The starting design, a 66-residue helical minibinder, lay with its third and fourth helices against a largely helical surface of Arabidopsis thaliana SKP1-like protein 14. All structures and binding effects here were computed, and none was tested experimentally.

Target: MSSNKIVLSSSDGESFEVEEAVARKLKIVEHMIEDDCVVTEVPLQNVTGKILSIVVEYCKKHVVDEESDEFKTWDEEFMKKFDQPTVFQLLLAANYLNIKGLLDLSAQTVADRIKDKTPEEIREIFNIENDFTPEEEAAVRKENAWAFE

Starting binder: RRRREEALRRLRAAAEAGDEDAMRDIVEEEAAKVDDPADFVLLMTNQAANDKEFDIVKVLLLYLPQ

The predicted pose of the binder on its target:
Amino acid sequence: MSSNKIVLSSSDGESFEVEEAVARKLKIVEHMIEDDCVVTEVPLQNVTGKILSIVVEYCKKHVVDEESDEFKTWDEEFMKKFDQPTVFQLLLAANYLNIKGLLDLSAQTVADRIKDKTPEEIREIFNIENDFTPEEEAAVRKENAWAFE
Amino acid sequence: RRRREEALRRLRAAAEAGDEDAMRDIVEEEAAKVDDPADFVLLMTNQAANDKEFDIVKVLLLYLPQ
């Protein structure tokens, strides 16, 4: 009897093989299994491989639905690794995939980063066109977007 | 300004009812009344964050264009 492994496929063609318990954190997958479908591979059309890898890491840590100070500390350190555009993409992905814990965590992270900021600082954080130029966007992209290589 | 406060009051009522669809409709309706919808929603998000109204923050963030 093999363990139930499920392959999650990103919109840009990357594949992630995970235990069924991890995949069930994605409600779309849980619904497929509850409908008695044979589930071995799930294509996810709205999530890039970069973002899906982060989602999978979160889901692996949170296979057990338990709140504790240890999980809160882990979540905080986990989110610190990501720049604002990535956190926003995680929020969108969590909403699409219906991962309540990650959605709440992502929204909380954004809220904490904009708390007590001036309107100009907030526009800068969200890269609103009125206040910033393409060169600042390029600098952030250069340092952060591909630093995981 | 006063328009953001009115929108937030409407959003709080919908949040208490648990009516996420109503919250989304309120944001779309109120944003359509202003010249710069993205800025309007961003400033509402900041105010909701400062007030620790995280259900509202979540809906507003999902509205922001990107």

Helix 3 ran past target Ile114, Ile122 and Arg123, while helix 4 covered Leu91, Ala107 and Phe126. Residues numbered above 66 belong to the target. Each candidate was made from the best design so far, called the template.

## Candidate 1

Tyrosine replaced Asn50, threonine Phe54 and isoleucine Leu61. Asn50 had hydrogen-bonded to the target's Asp116 backbone, Phe54 had covered Gln108 and Ala111, and Leu61 had nestled among Leu91, Ala107, Val110 and Phe126. Set against the template, this was predicted to be a weaker binder. The backbone bond disappeared, Thr54 reached only Gln108, and Ile61 exchanged Ala107 and Phe126 for Phe88. Any of these could have contributed.

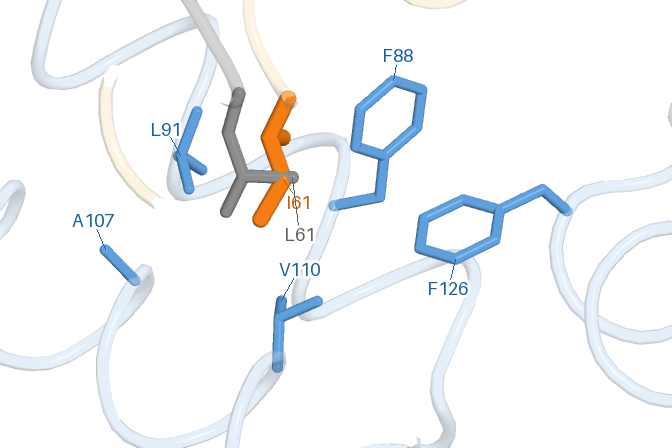
Isoleucine (orange) in place of binder Leu61 (gray), with target Phe88, Leu91, Ala107, Val110 and Phe126 in blue. Only one of the repeated predictions is pictured each time, with dashes for its possible hydrogen bonds; the text follows the consensus of the predictions, so the two can differ.

## Candidate 2

Alanine went in place of Asn46, which had touched target Ile122 and hydrogen-bonded to the Ile114 backbone. Modelled binding came out about level with the template, which was retained. Ala46 only grazed both residues, suggesting that the bond was dispensable.

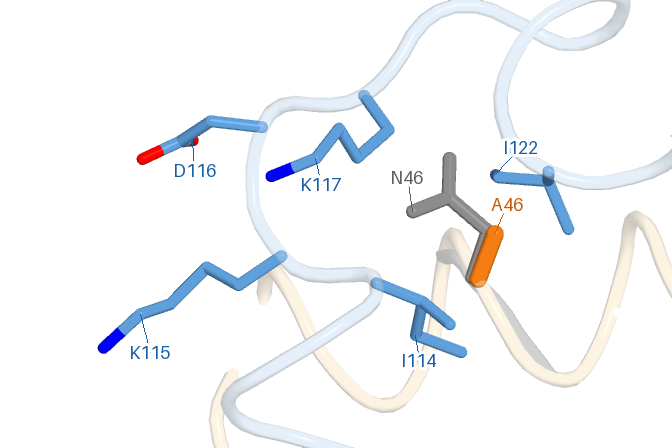
Alanine in place of binder Asn46, with target Ile114 and Ile122.

## Candidate 3

Leucine went in place of Pro65, which had no persistent target contact. The change was a large predicted gain for binding and entered the template. Leu65 settled against target Phe88, Leu91, Leu92 and Phe126, probably burying this hydrophobic patch. Leucine also suits a helix better than proline.

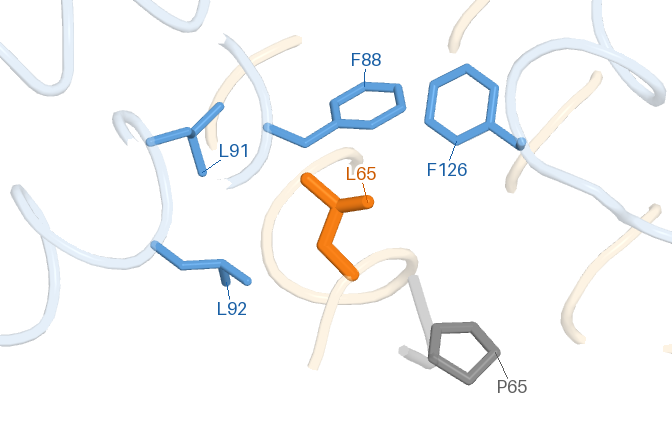
Leucine in place of binder Pro65, old binder overlaid on the new pose, with target Phe88, Leu91, Leu92 and Phe126.

## Candidate 4

Valine replaced Leu64, which had leaned on target Phe126, and tyrosine replaced Leu65 in the hydrophobic patch. With both in place, the binder was predicted to fall far short of the template. Val64 scarcely reached Phe126, and Tyr65 lost Leu91 and Phe126 while hydrogen-bonding to Gln89 and Glu129. The polar contacts apparently could not repay the lost packing.

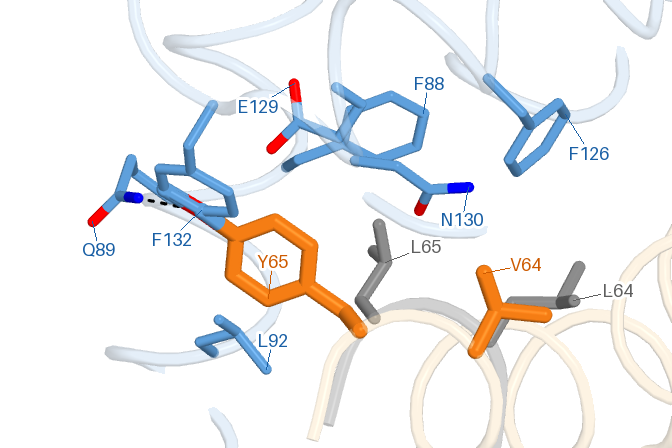
Valine and tyrosine in place of binder Leu64 and Leu65, with target Phe88, Gln89, Phe126 and Glu129.

## Candidate 5

Glutamate replaced Asp39, the salt-bridge partner of target Arg123, and tyrosine replaced Phe54 over Gln108 and Ala111. The expected effect on affinity was slightly beneficial, and both changes were carried forward. The old contacts survived, and Tyr54 added a hydrogen bond to Asp112, a plausible contributor that this pairing did not isolate.

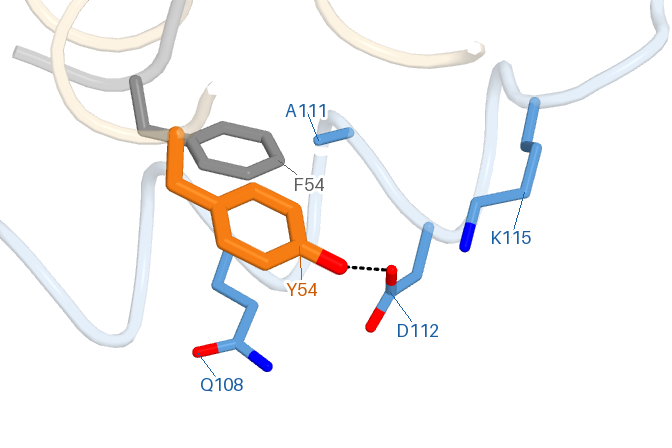
Tyrosine in place of binder Phe54, with target Gln108, Ala111 and Asp112.

## Candidate 6

Valines went in place of Asn46, now resting only on target Ile122, and Leu62, which had met Leu91 and Asn95. In the model this looked like a worse binder than the template. Val46 kept Ile122 and added Phe148, but Val62 left its partners for Leu103, and binder Asn50 lost its backbone bond. Valine's short reach and modest helix propensity may both have mattered.

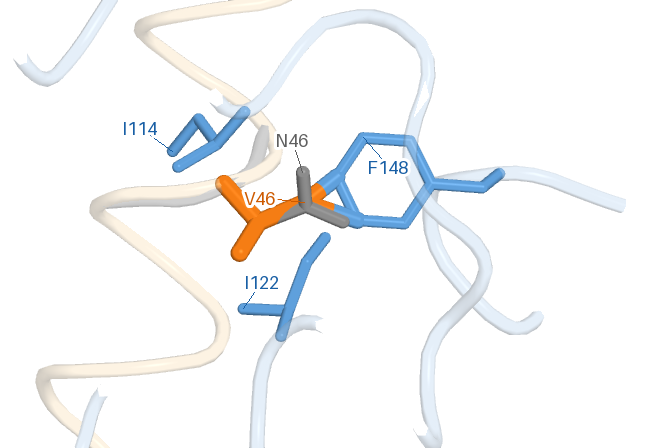
Valine in place of binder Asn46, old binder overlaid on the new pose, with target Ile114, Ile122 and Phe148.

## Candidate 7

Tyrosine replaced Leu42, which had contacted target Ile122, Arg123 and Phe126, and phenylalanine replaced Asn46 beside Ile122. Compared with the template, the candidate was computed to bind more weakly. Tyr42 added a hydrogen bond to Arg123 and Phe46 reached Lys115, but binder Asn50 lost its bond to Asp116. Two rings a turn apart perhaps crowded this face.

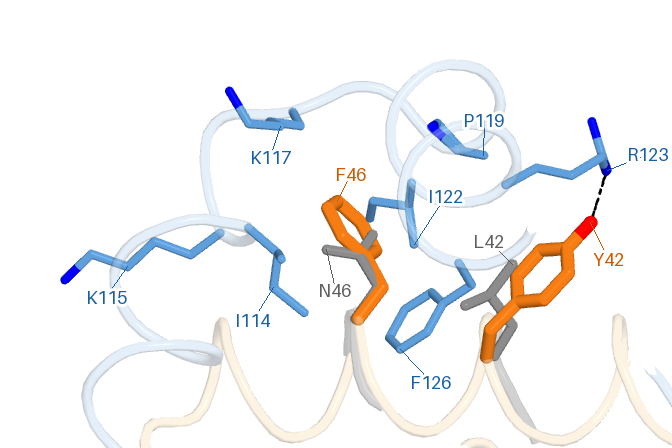
Tyrosine and phenylalanine in place of binder Leu42 and Asn46, with target Lys115, Ile122, Arg123 and Phe126.

## Candidate 8

Glycine replaced Asn50, bonded to the target's Asp116 backbone, and histidine replaced Gln66, which had brushed Leu92 and Asn95. The binding prediction was rough parity, so the template stood. Gly50 gave up the bond while His66 rested on Leu92. These effects were presumably small or offsetting.

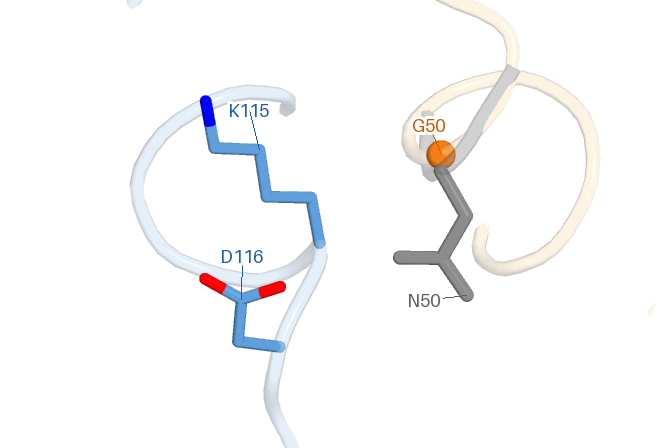
Glycine in place of binder Asn50, with target Lys115 and Asp116.

## Candidate 9

Arginines went in place of Glu6 and Asn50, and alanine in place of Leu42. Glu6 had no lasting target contact, Asn50 had held the Asp116 backbone, and Leu42 had touched Ile122, Arg123 and Phe126. The set was a predicted gain for binding and became the template. Arg50 hydrogen-bonded to the backbones of Lys115 and Lys117, Ala42 kept only Phe126, and Arg6 stayed uninvolved. Binder Ala38 and Leu43 gained Ile128 and Ile122 respectively, so helix 3 may have seated more closely, though no single change could be credited.

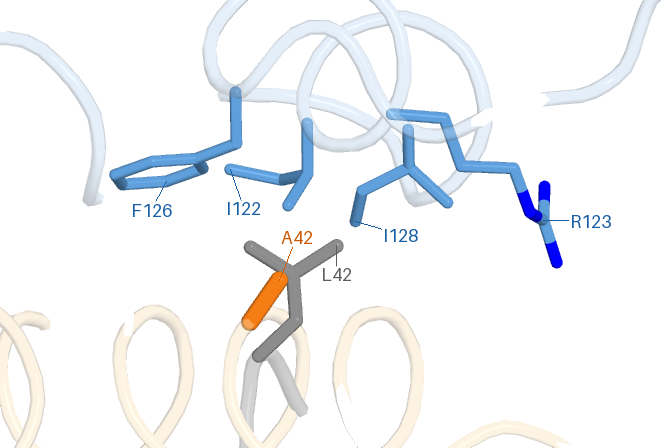
Alanine in place of binder Leu42, with target Ile122, Arg123, Phe126 and Ile128.

## Candidate 10

Lysine went in place of Asn46, which lay against target Ile122. With it, the modelled binder appeared to match the template, and the change was not kept. Lys46 bonded to the Lys117 backbone while binder Arg50 lost both backbone bonds, as though the two competed for one stretch of target.

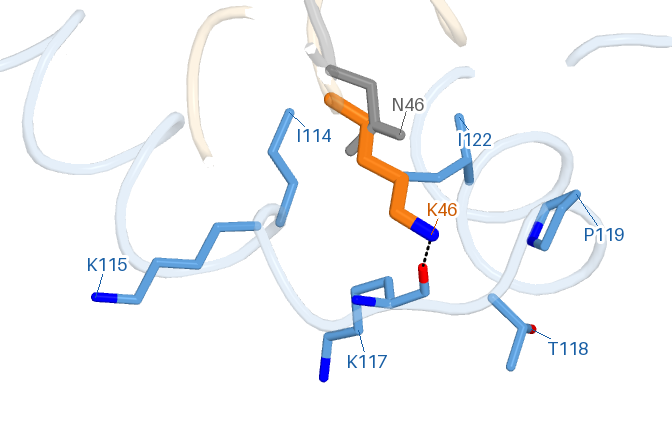
Lysine in place of binder Asn46, with target Lys115, Lys117 and Ile122.

## Candidate 11

Tyrosine replaced Glu39, which had paired with target Arg123 and touched Ile128, and glutamate replaced Tyr54, which had engaged Gln108, Ala111 and Asp112. The expected effect on affinity was slightly detrimental. Tyr39 kept both neighbours without the salt bridge, and Glu54 merely skimmed Gln108. Binder Asp36 took over the pairing with Arg123, possibly softening the loss.

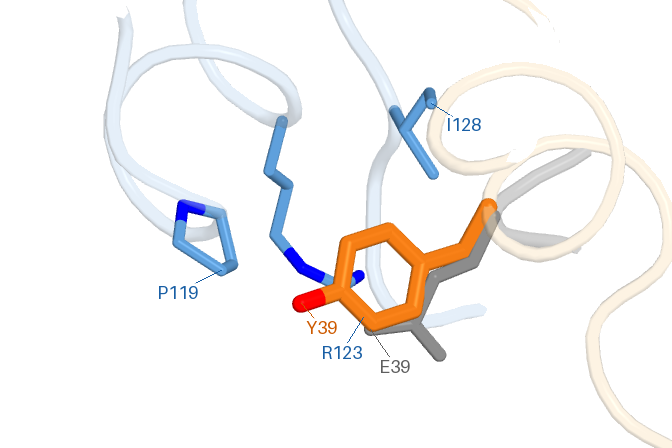
Tyrosine in place of binder Glu39, with target Pro119, Arg123 and Ile128.

## Candidate 12

Leucine replaced Arg1, lysine Glu39 and glutamate Gln66. Arg1 had no stable partner, Glu39 had engaged target Arg123 and Ile128, and Gln66 had grazed Leu92 and Asn95. Predicted binding looked neither better nor worse, leaving the template unchanged. Leu1 touched Glu135, Glu66 hydrogen-bonded to Asn95, and Lys39 paired with Glu136, so one salt bridge may have stood in for another.

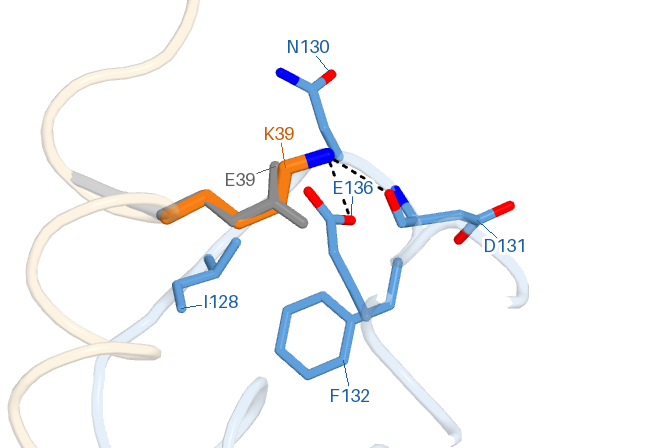
Lysine in place of binder Glu39, old binder overlaid on the new pose, with target Ile128, Asp131, Phe132 and Glu136.

## Candidate 13

Alanine went in place of Leu65, which in this template sat on target Phe88 and Leu92. The candidate was predicted to be a far weaker binder than the template. Ala65 still touched both, so lost partners did not explain the drop. A methyl group probably buried too little of them.

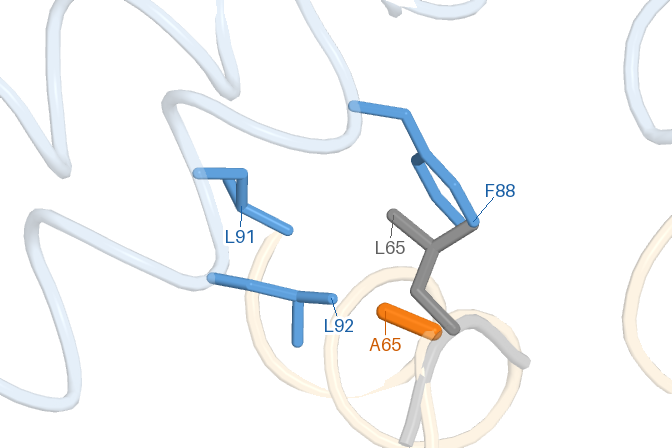
Alanine in place of binder Leu65, with target Phe88, Leu91 and Leu92.

## Candidate 14

Alanine replaced Asn46 beside target Ile122, phenylalanine replaced Tyr54, which had bonded to Asp112, and lysine replaced Leu62 against Leu91 and Asn95. Computed binding showed a loss relative to the template. Ala46 kept Ile122, Phe54 lacked the Asp112 bond, and Lys62 hydrogen-bonded to Asn95 but left Leu91. Since Ala46 had been tolerated earlier, the other two changes were likelier causes.

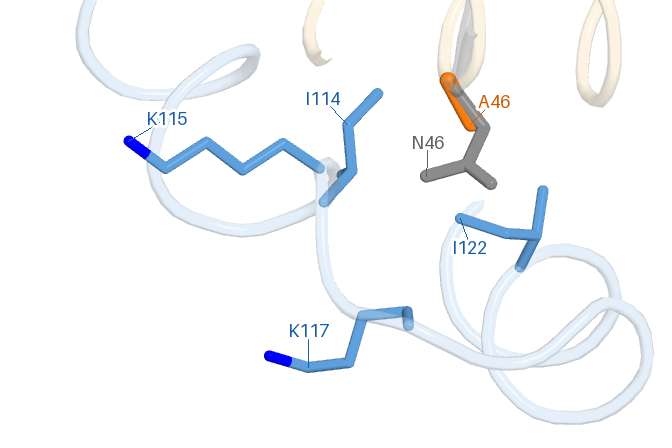
Alanine in place of binder Asn46, with target Ile114, Lys117 and Ile122.

## Candidate 15

Glycine replaced Thr45, glutamate Asn46 and tyrosine Leu65. Thr45 had brushed target Ile114 and Phe126, Asn46 had touched Ile122, and Leu65 had covered Phe88 and Leu92. Together they were a large predicted loss for binding. Gly45 and Glu46 kept those neighbours, but the pose shifted, Tyr65 hydrogen-bonded to the backbone from Phe126 to Ile128, and binder Ala38, Glu39 and Ala42 lost packing there. Tyrosine may have displaced the binder, and glycine may have loosened helix 3.

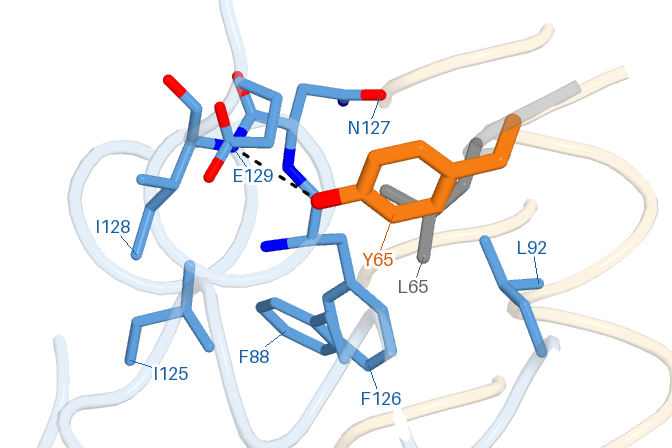
Tyrosine in place of binder Leu65, old binder overlaid on the new pose, with target Phe88, Leu92, Phe126, Asn127 and Ile128.

## What the predictions favored

Candidate 9 ranked best overall, with a confidently modelled interface and far better predicted binding than the start. It carried Arg6, Glu39, Ala42, Arg50, Tyr54 and Leu65.

Final binder: RRRRERALRRLRAAAEAGDEDAMRDIVEEEAAKVDDPAEFVALMTNQAARDKEYDIVKVLLLYLLQ

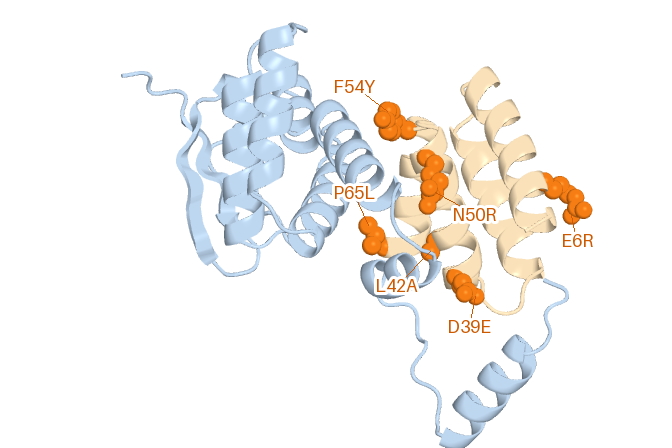
The final complex, with the target pale blue, the binder pale orange and side chains differing from the start as orange spheres.

Above all, the predictions favored leucine at binder position 65, against target Phe88 and Leu92. Proline and alanine fared far worse, as did both combinations containing tyrosine there. Leucines at 61, 62 and 64 extended this hydrophobic face across target Leu91 and Phe126, and Tyr54 offered both a ring for packing and a hydroxyl for target Asp112, although that evidence came from combined changes.

On helix 3, the favored combination was glutamate at 39 facing target Arg123, a small residue at 42, and arginine at 50 reaching the target backbone. Position 46 tolerated alanine or lysine. The models argued against paired aromatics at 42 and 46, against β-branched or charged replacements for the helix 4 leucines, and against trading hydrophobic packing for extra hydrogen bonds.